Q: The target is a DUF465 domain-containing protein, and the binder is an antibody Fv.

Target: MATEDPGKIAAQLVELRVEHRDLDEAIARLAADRGADELTLKRLKKRKLRIKDMITALESRLIPDLDA

Starting design: VH: QVQLQESGPGLVKPSETLSLTCTVSGGSISNDDYSWGWIRQPPGKGLEWIGSIYYEGVTNYNPSLKSRVTISVDTSKNQFSLKMNSMTAADTAVYYCARQNNSINPENVDSYGPYVDYWGQGTLVTVSS VL: QSALTQPPSVSGAPGQRVAISCTGSSANPGSSRRIHWYQQLPRTAPKLLIYGSSLRASGVPDRFSGSQSGTSASLVITGLQPEDEADYFCQSGSVVTGALVFGTGTKVTVL

The two are predicted to dock like this:
């Protein structure tokens, strides 16, 4: 999308990548805990995947015509 | 349209347990994208999140209150509840139930939570001997 | 952990522009950078005004606008009306726990 502000998209990607990393770390810590609640873990993993989908969508908008 | 209504006693004695119920109408509590929260506001002061619950029972609590708070859900009645032990005068506040929107929509990249999209009307709880 | 700081009050005459800042720490793991805004009319429950930093909730007039850069957000009211006299709260939250963090609140007074 040539009309979108690439600087704004890049800033949003930075924020989402930090949030994705924070979820990934929280999941690892919870998974290592012997008393970990499996329902909580499942919900965190689902949210992580949804944020990844959003990152992928933004990456597609950032360079839609830069295919090679 | 979703509506939330708090019910429970407005007066609680010190050291006793507050018990509130929120009834959800116009929508199902059994929804994966929402959590169901309790927020309080002391008179003339700001808002404090107490905790939330998903319909399958996953809870999260404000760490400062966790030791004395229990949130539960009854999907058959479309209700969720708050119990708070060991009430003191500092717990006097308006208590709100809330629907927390946790949905993620890639078509609307700025539109994700957590945020509250519906609030109850609030119920004043006074802690007094 | 992180407090969201707002000015305690702002004021303006009808028709004027007022702005409310919301400033927070960028630092806590799991914190969403999205800032949401609520309007609380006198003696009523809060209601969602702006979500996702800049999106207006249903029924909110376009004289309300939100913006955000980093951990600083702003709510702007143009064409100030008497019915805009209310308390306004910003809010962030944890993507990990769903914990909500509210700003300190701003009373808007219409002169």
């Amino acid at each position: 999308m040539a009309t979108e502000d690439p600087g704004k998209i890049a800033a949003q990607l930075v924020e989402l990548r930090v949030e994705h990393r924070d979820l990934d770390e929280a999941i690892a810590r919870l998974a290592a805990d012997r008393g970990a609640d499996e329902l909580t873990l499942k919900r965190l993993k689902k949210r992580k995947l949804r944020i990844k989908d959003m990152i992928t969508a933004l990456e597609s908008r950032l360079i839609p015509d830069l295919d090679a | 349209q979703v509506q939330l209504q708090e019910s429970g006693p407005g007066l609680v004695k010190p050291s006793e347990t507050l018990s509130l119920t929120c009834t959800v109408s116009g929508g199902s509590i059994s929804n994966d994208d929402y959590s169901w929260g309790w927020i309080r506001q002391p008179p003339g002061k700001g808002l404090e999140w107490i905790g939330s619950i998903y319909y399958e029972g996953v809870t999260n609590y404000n760490p400062s209150l966790k030791s004395r708070v229990t949130i539960s859900v009854d999907t058959s009645k479309n209700q969720f509840s708050l119990k708070m032990n060991s009430m003191t005068a500092a717990d006097t506040a308006v208590y709100y139930c809330a629907r927390q929107n946790n949905s993620i929509n890639p078509e609307n990249v700025d539109s994700y939570g957590p945020y509250v999209d519906y609030w109850g009307q609030g119920t004043l709880v006074t802690v007094s001997s | 952990q992180s407090a969201l700081t707002q000015p305690p009050s702002v004021s303006g005459a009808p028709g004027q522009r007022v702005a409310i800042s919301c400033t927070g720490s960028s630092a806590n793991p799991g914190s969403s950078r999205r800032i949401h805004w609520y309007q609380q009319l006198p003696r009523t429950a809060p209601k969602l005004l702006i979500y996702g930093s800049s999106l207006r909730a249903s029924g909110v007039p376009d004289r309300f606008s939100g913006s955000q850069s980093g951990t600083s957000a702003s709510l702007v009211i143009t064409g100030l009306q008497p019915e805009d006299e209310a308390d306004y709260f910003c809010q962030s939250g944890s993507v990990v726990t769903g914990a909500l963090v509210f700003g300190t609140g701003t009373k808007v007074t219409v002169l």

How does the design sit?

A: All structures and outcomes here are computed, not measured. Numbering runs sequentially along the target, the heavy chain (HC) and the light chain (LC).

The site is largely helical. HC CDR-H1 and CDR-H2 bring acidic side chains to target R43, K46 and R50. CDR-H3 hydrogen-bonds to target R47 and covers the nonpolar I51, M54 and L58. The LC reaches target E15, E19, D22 and L23.

Q: What does the swap HC G113P do?

A: The calculation disfavors it. This CDR-H3 glycine makes a backbone hydrogen bond to target R47, whereas the proline candidate has no reliable pose. Proline's ring may forbid a backbone shape the loop needs. Glycine stays.

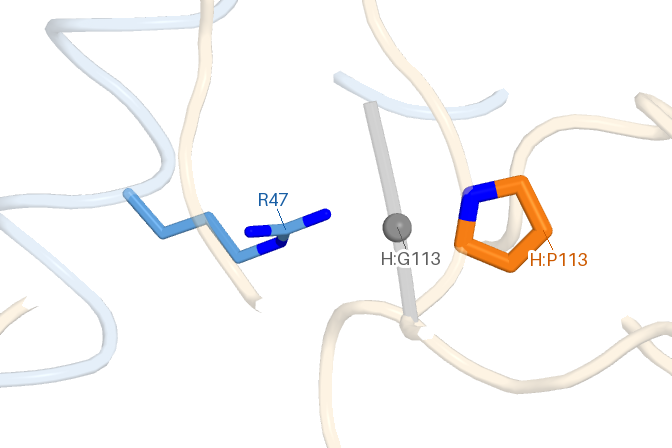
HC G113P near target R47, overlaid on the earlier pose, with the old side chain gray, the new orange and target residues blue. Throughout, dashed lines are the polar contacts of just the one model drawn; a bond that most other predictions lack is treated as absent in the text.

Q: What about HC D32W with HC V109F?

A: The pair outperforms in silico and becomes the best design so far. In CDR-H1, W32 gives up salt bridges to target R43 and K46, keeps the backbone bond to R43, and lies against L39, K42 and R43. In CDR-H3, V109 meets target M54 and L58, while F109 also reaches M1, A57 and R61.

The pose shifts too: HC S111 gains hydrogen bonds to target E19 and R47, and HC D110 loses its bond to Q12. Larger rings plausibly bury more surface, but neither swap can be credited alone.

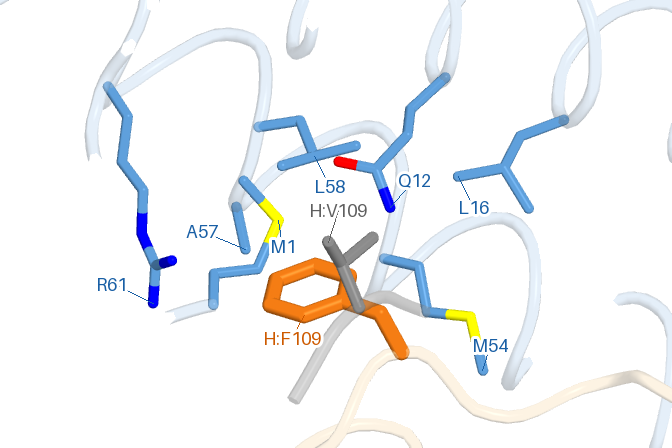
HC V109F with target M1, Q12, L16, M54, A57, L58 and R61.

Q: And HC W32F with HC Y54I?

A: The modelled interaction gets weaker, so both are dropped. F32 keeps the backbone bond and its contact with target R43, but trades L39 and K42 for K46. In CDR-H2, isoleucine touches R43 as tyrosine does. Smaller side chains may cover this arginine less well, though either swap could be responsible.

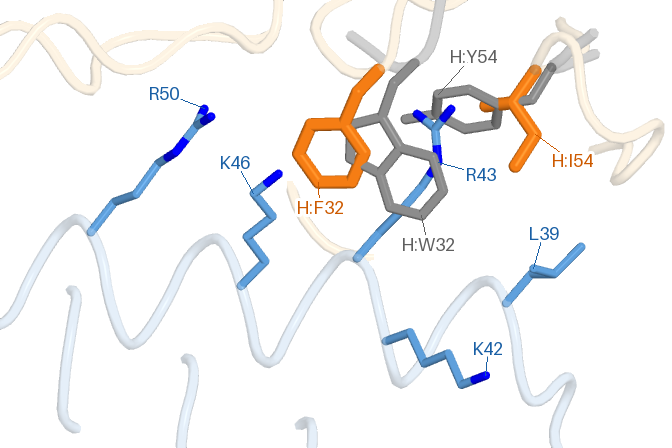
HC W32F and Y54I with target L39, K42, R43, K46 and R50.

Q: How does HC I104L fare?

A: It is predicted to be beneficial and is carried forward. After the pose shift, this CDR-H3 isoleucine touches only target R47 and R50; leucine also recovers I51 and M54. Branching farther from the backbone may suit that nonpolar patch. Meanwhile, HC W32 moves from target L39 and K42 to K46.

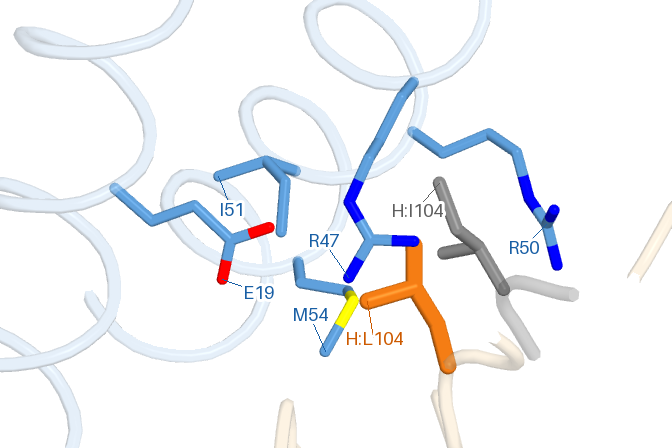
HC I104L with target E19, R47, R50, I51 and M54.

Q: What happens with HC D33Y?

A: It underperforms badly in silico and is set aside. The CDR-H1 aspartate forms a salt bridge with target R50, which tyrosine reduces to a hydrogen bond. That suggests the negative charge matters here.

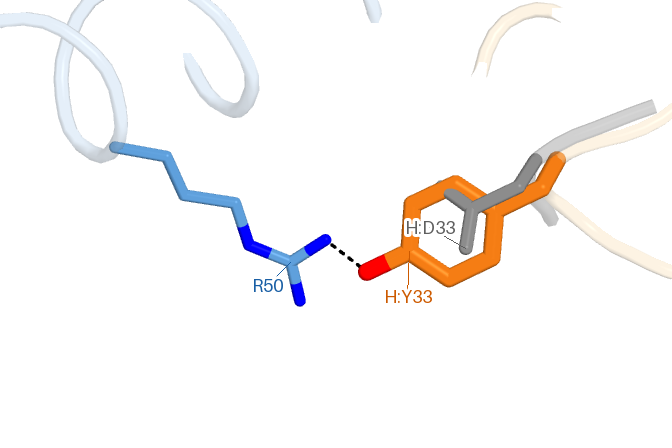
HC D33Y with target R50.

Q: And HC Y55W?

A: This candidate is disfavored by the calculation, so tyrosine stays. Y55, in CDR-H2, only grazes target R43, and tryptophan finds no lasting contact. HC V58 also loses target T40, and LC V96 loses D22, so the bulkier ring may disturb the fit.

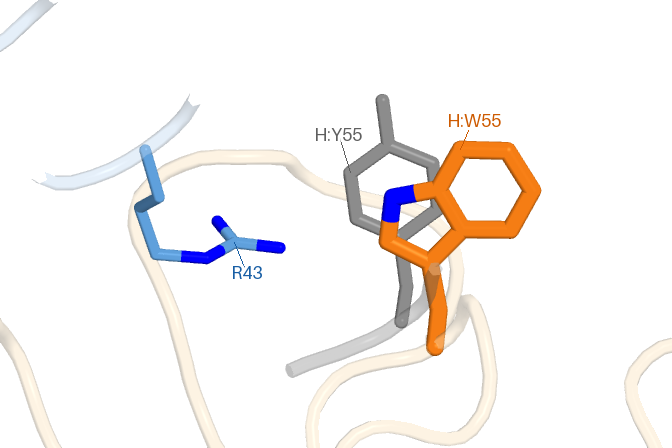
HC Y55W with target R43.

Q: What about HC Y55F with HC E56F?

A: The calculation strongly disfavors the pair, and neither is kept. Y55 contributes little direct contact, but its neighbor E56 rests against target L39 and forms a salt bridge with R43. With two phenylalanines, no dependable pose emerges. The lost charge is a likely cause, though this candidate cannot isolate it.

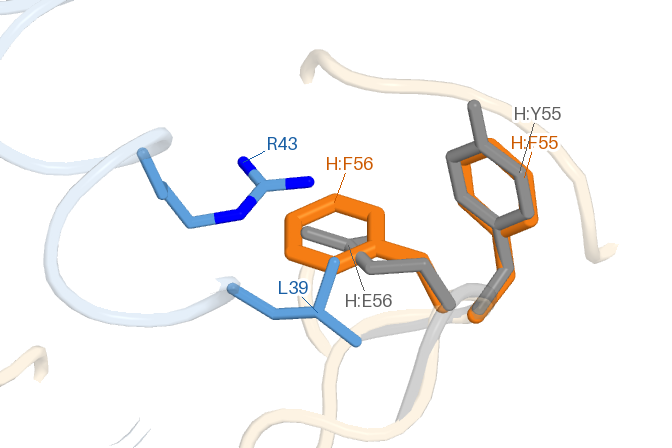
HC Y55F and E56F, overlaid on the earlier pose, with target L39 and R43.

Q: How does HC Y54F do?

A: The modelled interaction gets stronger, making this the best design so far. Both rings lie against target R43, so the hydroxyl appears dispensable. Elsewhere, LC V95 gains contact with target R47, and LC G30 loses a backbone bond to D22. These changes do not clearly explain the gain.

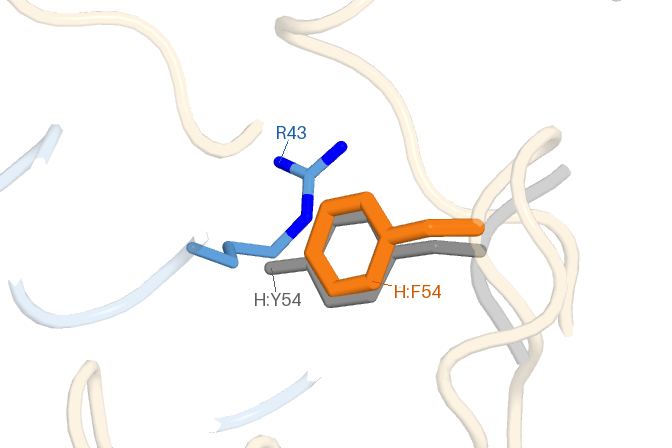
HC Y54F with target R43.

Q: What does LC S32P do?

A: It is predicted to be neutral and is not adopted. Neither residue at this CDR-L1 position holds a contact with the target, although LC V96 slips off target A26.

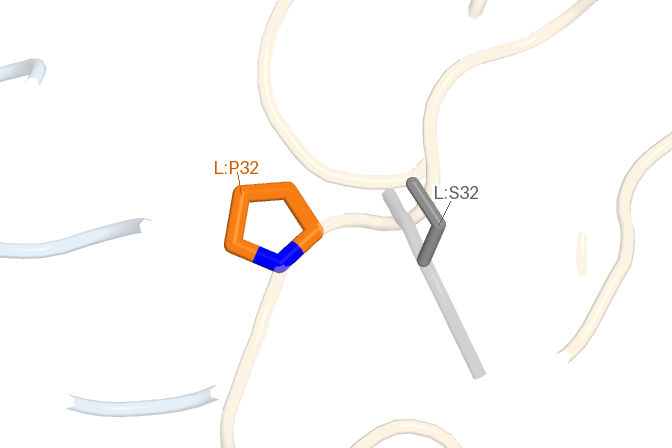
LC S32P, with the old binder overlaid on the new pose and no target residue close enough to draw.

Q: And LC L100I?

A: The modelled interaction is essentially unchanged, so leucine remains. This CDR-L3 position makes no persistent target contact with either isomer, which probably explains the indifference.

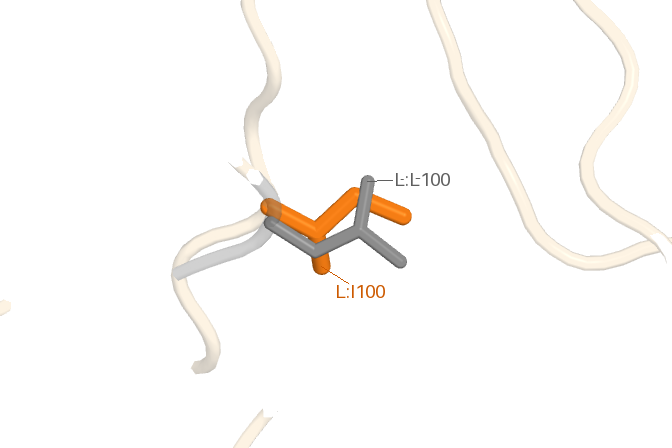
LC L100I, with no target residue close enough to draw.

Q: What about LC V95I?

A: It performs about equally in silico, and valine stays. Both side chains sit against target E19 and R47 from CDR-L3, so the extra carbon finds no new partner.

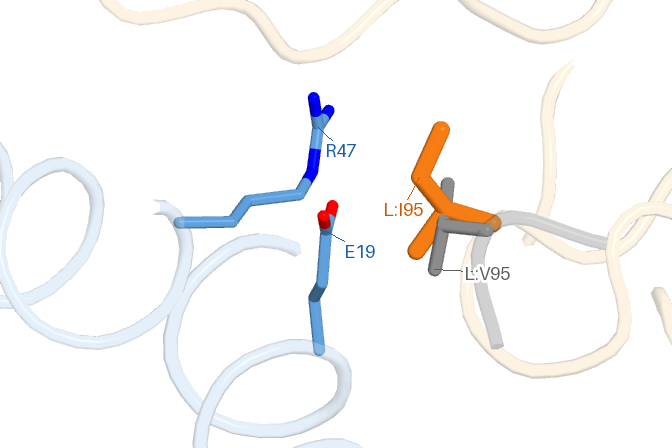
LC V95I with target E19 and R47.

Q: How does HC N105S fare?

A: The calculation has no real preference, and asparagine is retained. Either CDR-H3 residue only brushes target M54. HC F109 loses target M54, LC V95 loses R47 and LC V96 loses L23, without evident cost.

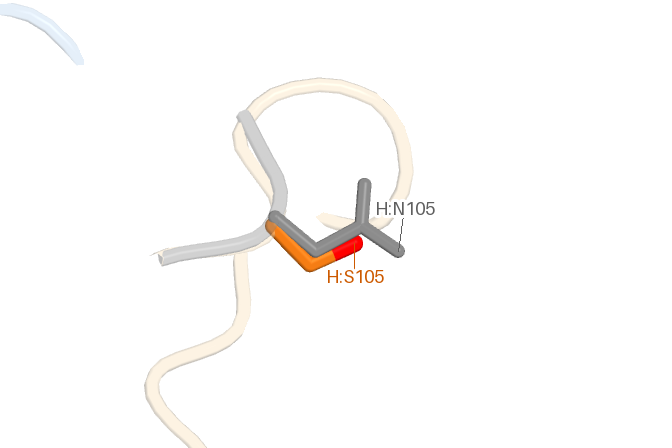
HC N105S, with no target residue close enough to draw.

Q: What happens with HC E56Y?

A: It is predicted to be strongly deleterious and is discarded. Tyrosine cannot reproduce the salt bridge to target R43, and the candidate has no credible pose. Both aromatic replacements at this position end that way, suggesting a need for the acid, poor tolerance of a ring, or both.

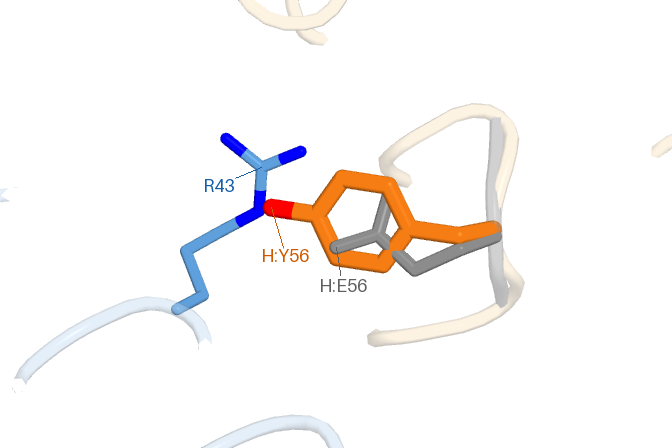
HC E56Y, overlaid on the earlier pose, with target R43.

Q: And HC F54H with HC P106V?

A: Together they underperform in silico, so neither is taken up. Histidine keeps the contact with target R43 and adds a hydrogen bond, while valine in CDR-H3 presses on target M54, which proline only skims. LC V96 trades target L23 for L44, LC V95 loses R47, and the HC E56 salt bridge to R43 disappears. Losing that bridge may outweigh the gains, but the swaps' effects cannot be separated.

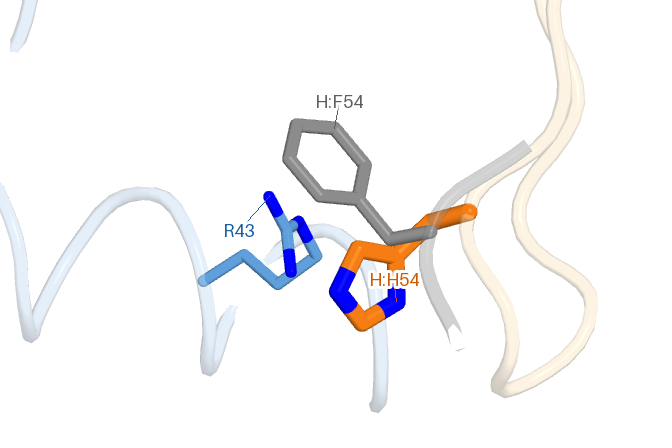
HC F54H with target R43.

Q: What about HC D110G with LC V95I?

A: The pair is predicted to be neutral and is left out. D110, in CDR-H3, has only glancing contact with target Q12 and M54, and glycine still brushes M54. LC I95 again matches valine's contacts with target E19 and R47. Since that swap is neutral alone, the aspartate probably contributes little.

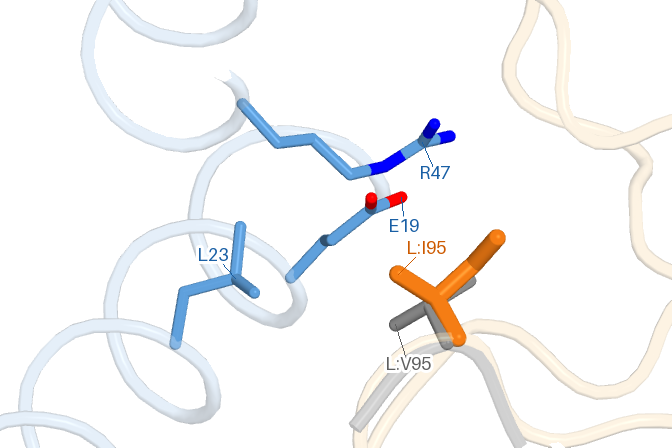
LC V95I with target E19, L23 and R47.

Q: Which design is best overall?

A: The one carrying HC D32W, Y54F, I104L and V109F. It far outperforms the start in silico, with moderate confidence in its predicted interface.

Final design: VH: QVQLQESGPGLVKPSETLSLTCTVSGGSISNWDYSWGWIRQPPGKGLEWIGSIFYEGVTNYNPSLKSRVTISVDTSKNQFSLKMNSMTAADTAVYYCARQNNSLNPENFDSYGPYVDYWGQGTLVTVSS VL: QSALTQPPSVSGAPGQRVAISCTGSSANPGSSRRIHWYQQLPRTAPKLLIYGSSLRASGVPDRFSGSQSGTSASLVITGLQPEDEADYFCQSGSVVTGALVFGTGTKVTVL

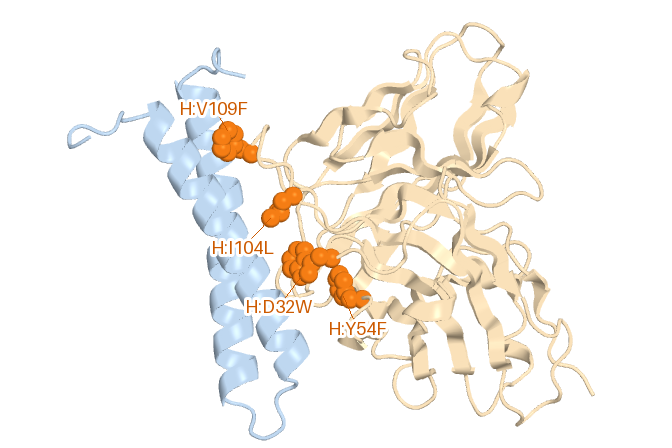
The whole final complex, with the target pale blue, the binder pale orange and side chains that differ from the start as orange spheres.

Q: What does this target want from a binder?

A: The predictions favor acids facing its arginines: HC D33 at target R50 and HC E56 at target R43. Around R43 they also favor aromatic cover from HC W32 and F54. The target's nonpolar stretch from I51 to L58 suits HC L104 and F109, although F109 and W32 are supported only as a pair.

In the final model, HC N102 and S111 hydrogen-bond to target R47, LC R33 pairs with target E15, and the small nonpolar LC V95 and V96 cover target E19 to A26.

The predictions argue against aromatic replacements for either key acid, proline at HC 113 and tryptophan at HC 55. The swaps at LC 32, 95 and 100 and HC 105 and 110 make little predicted difference.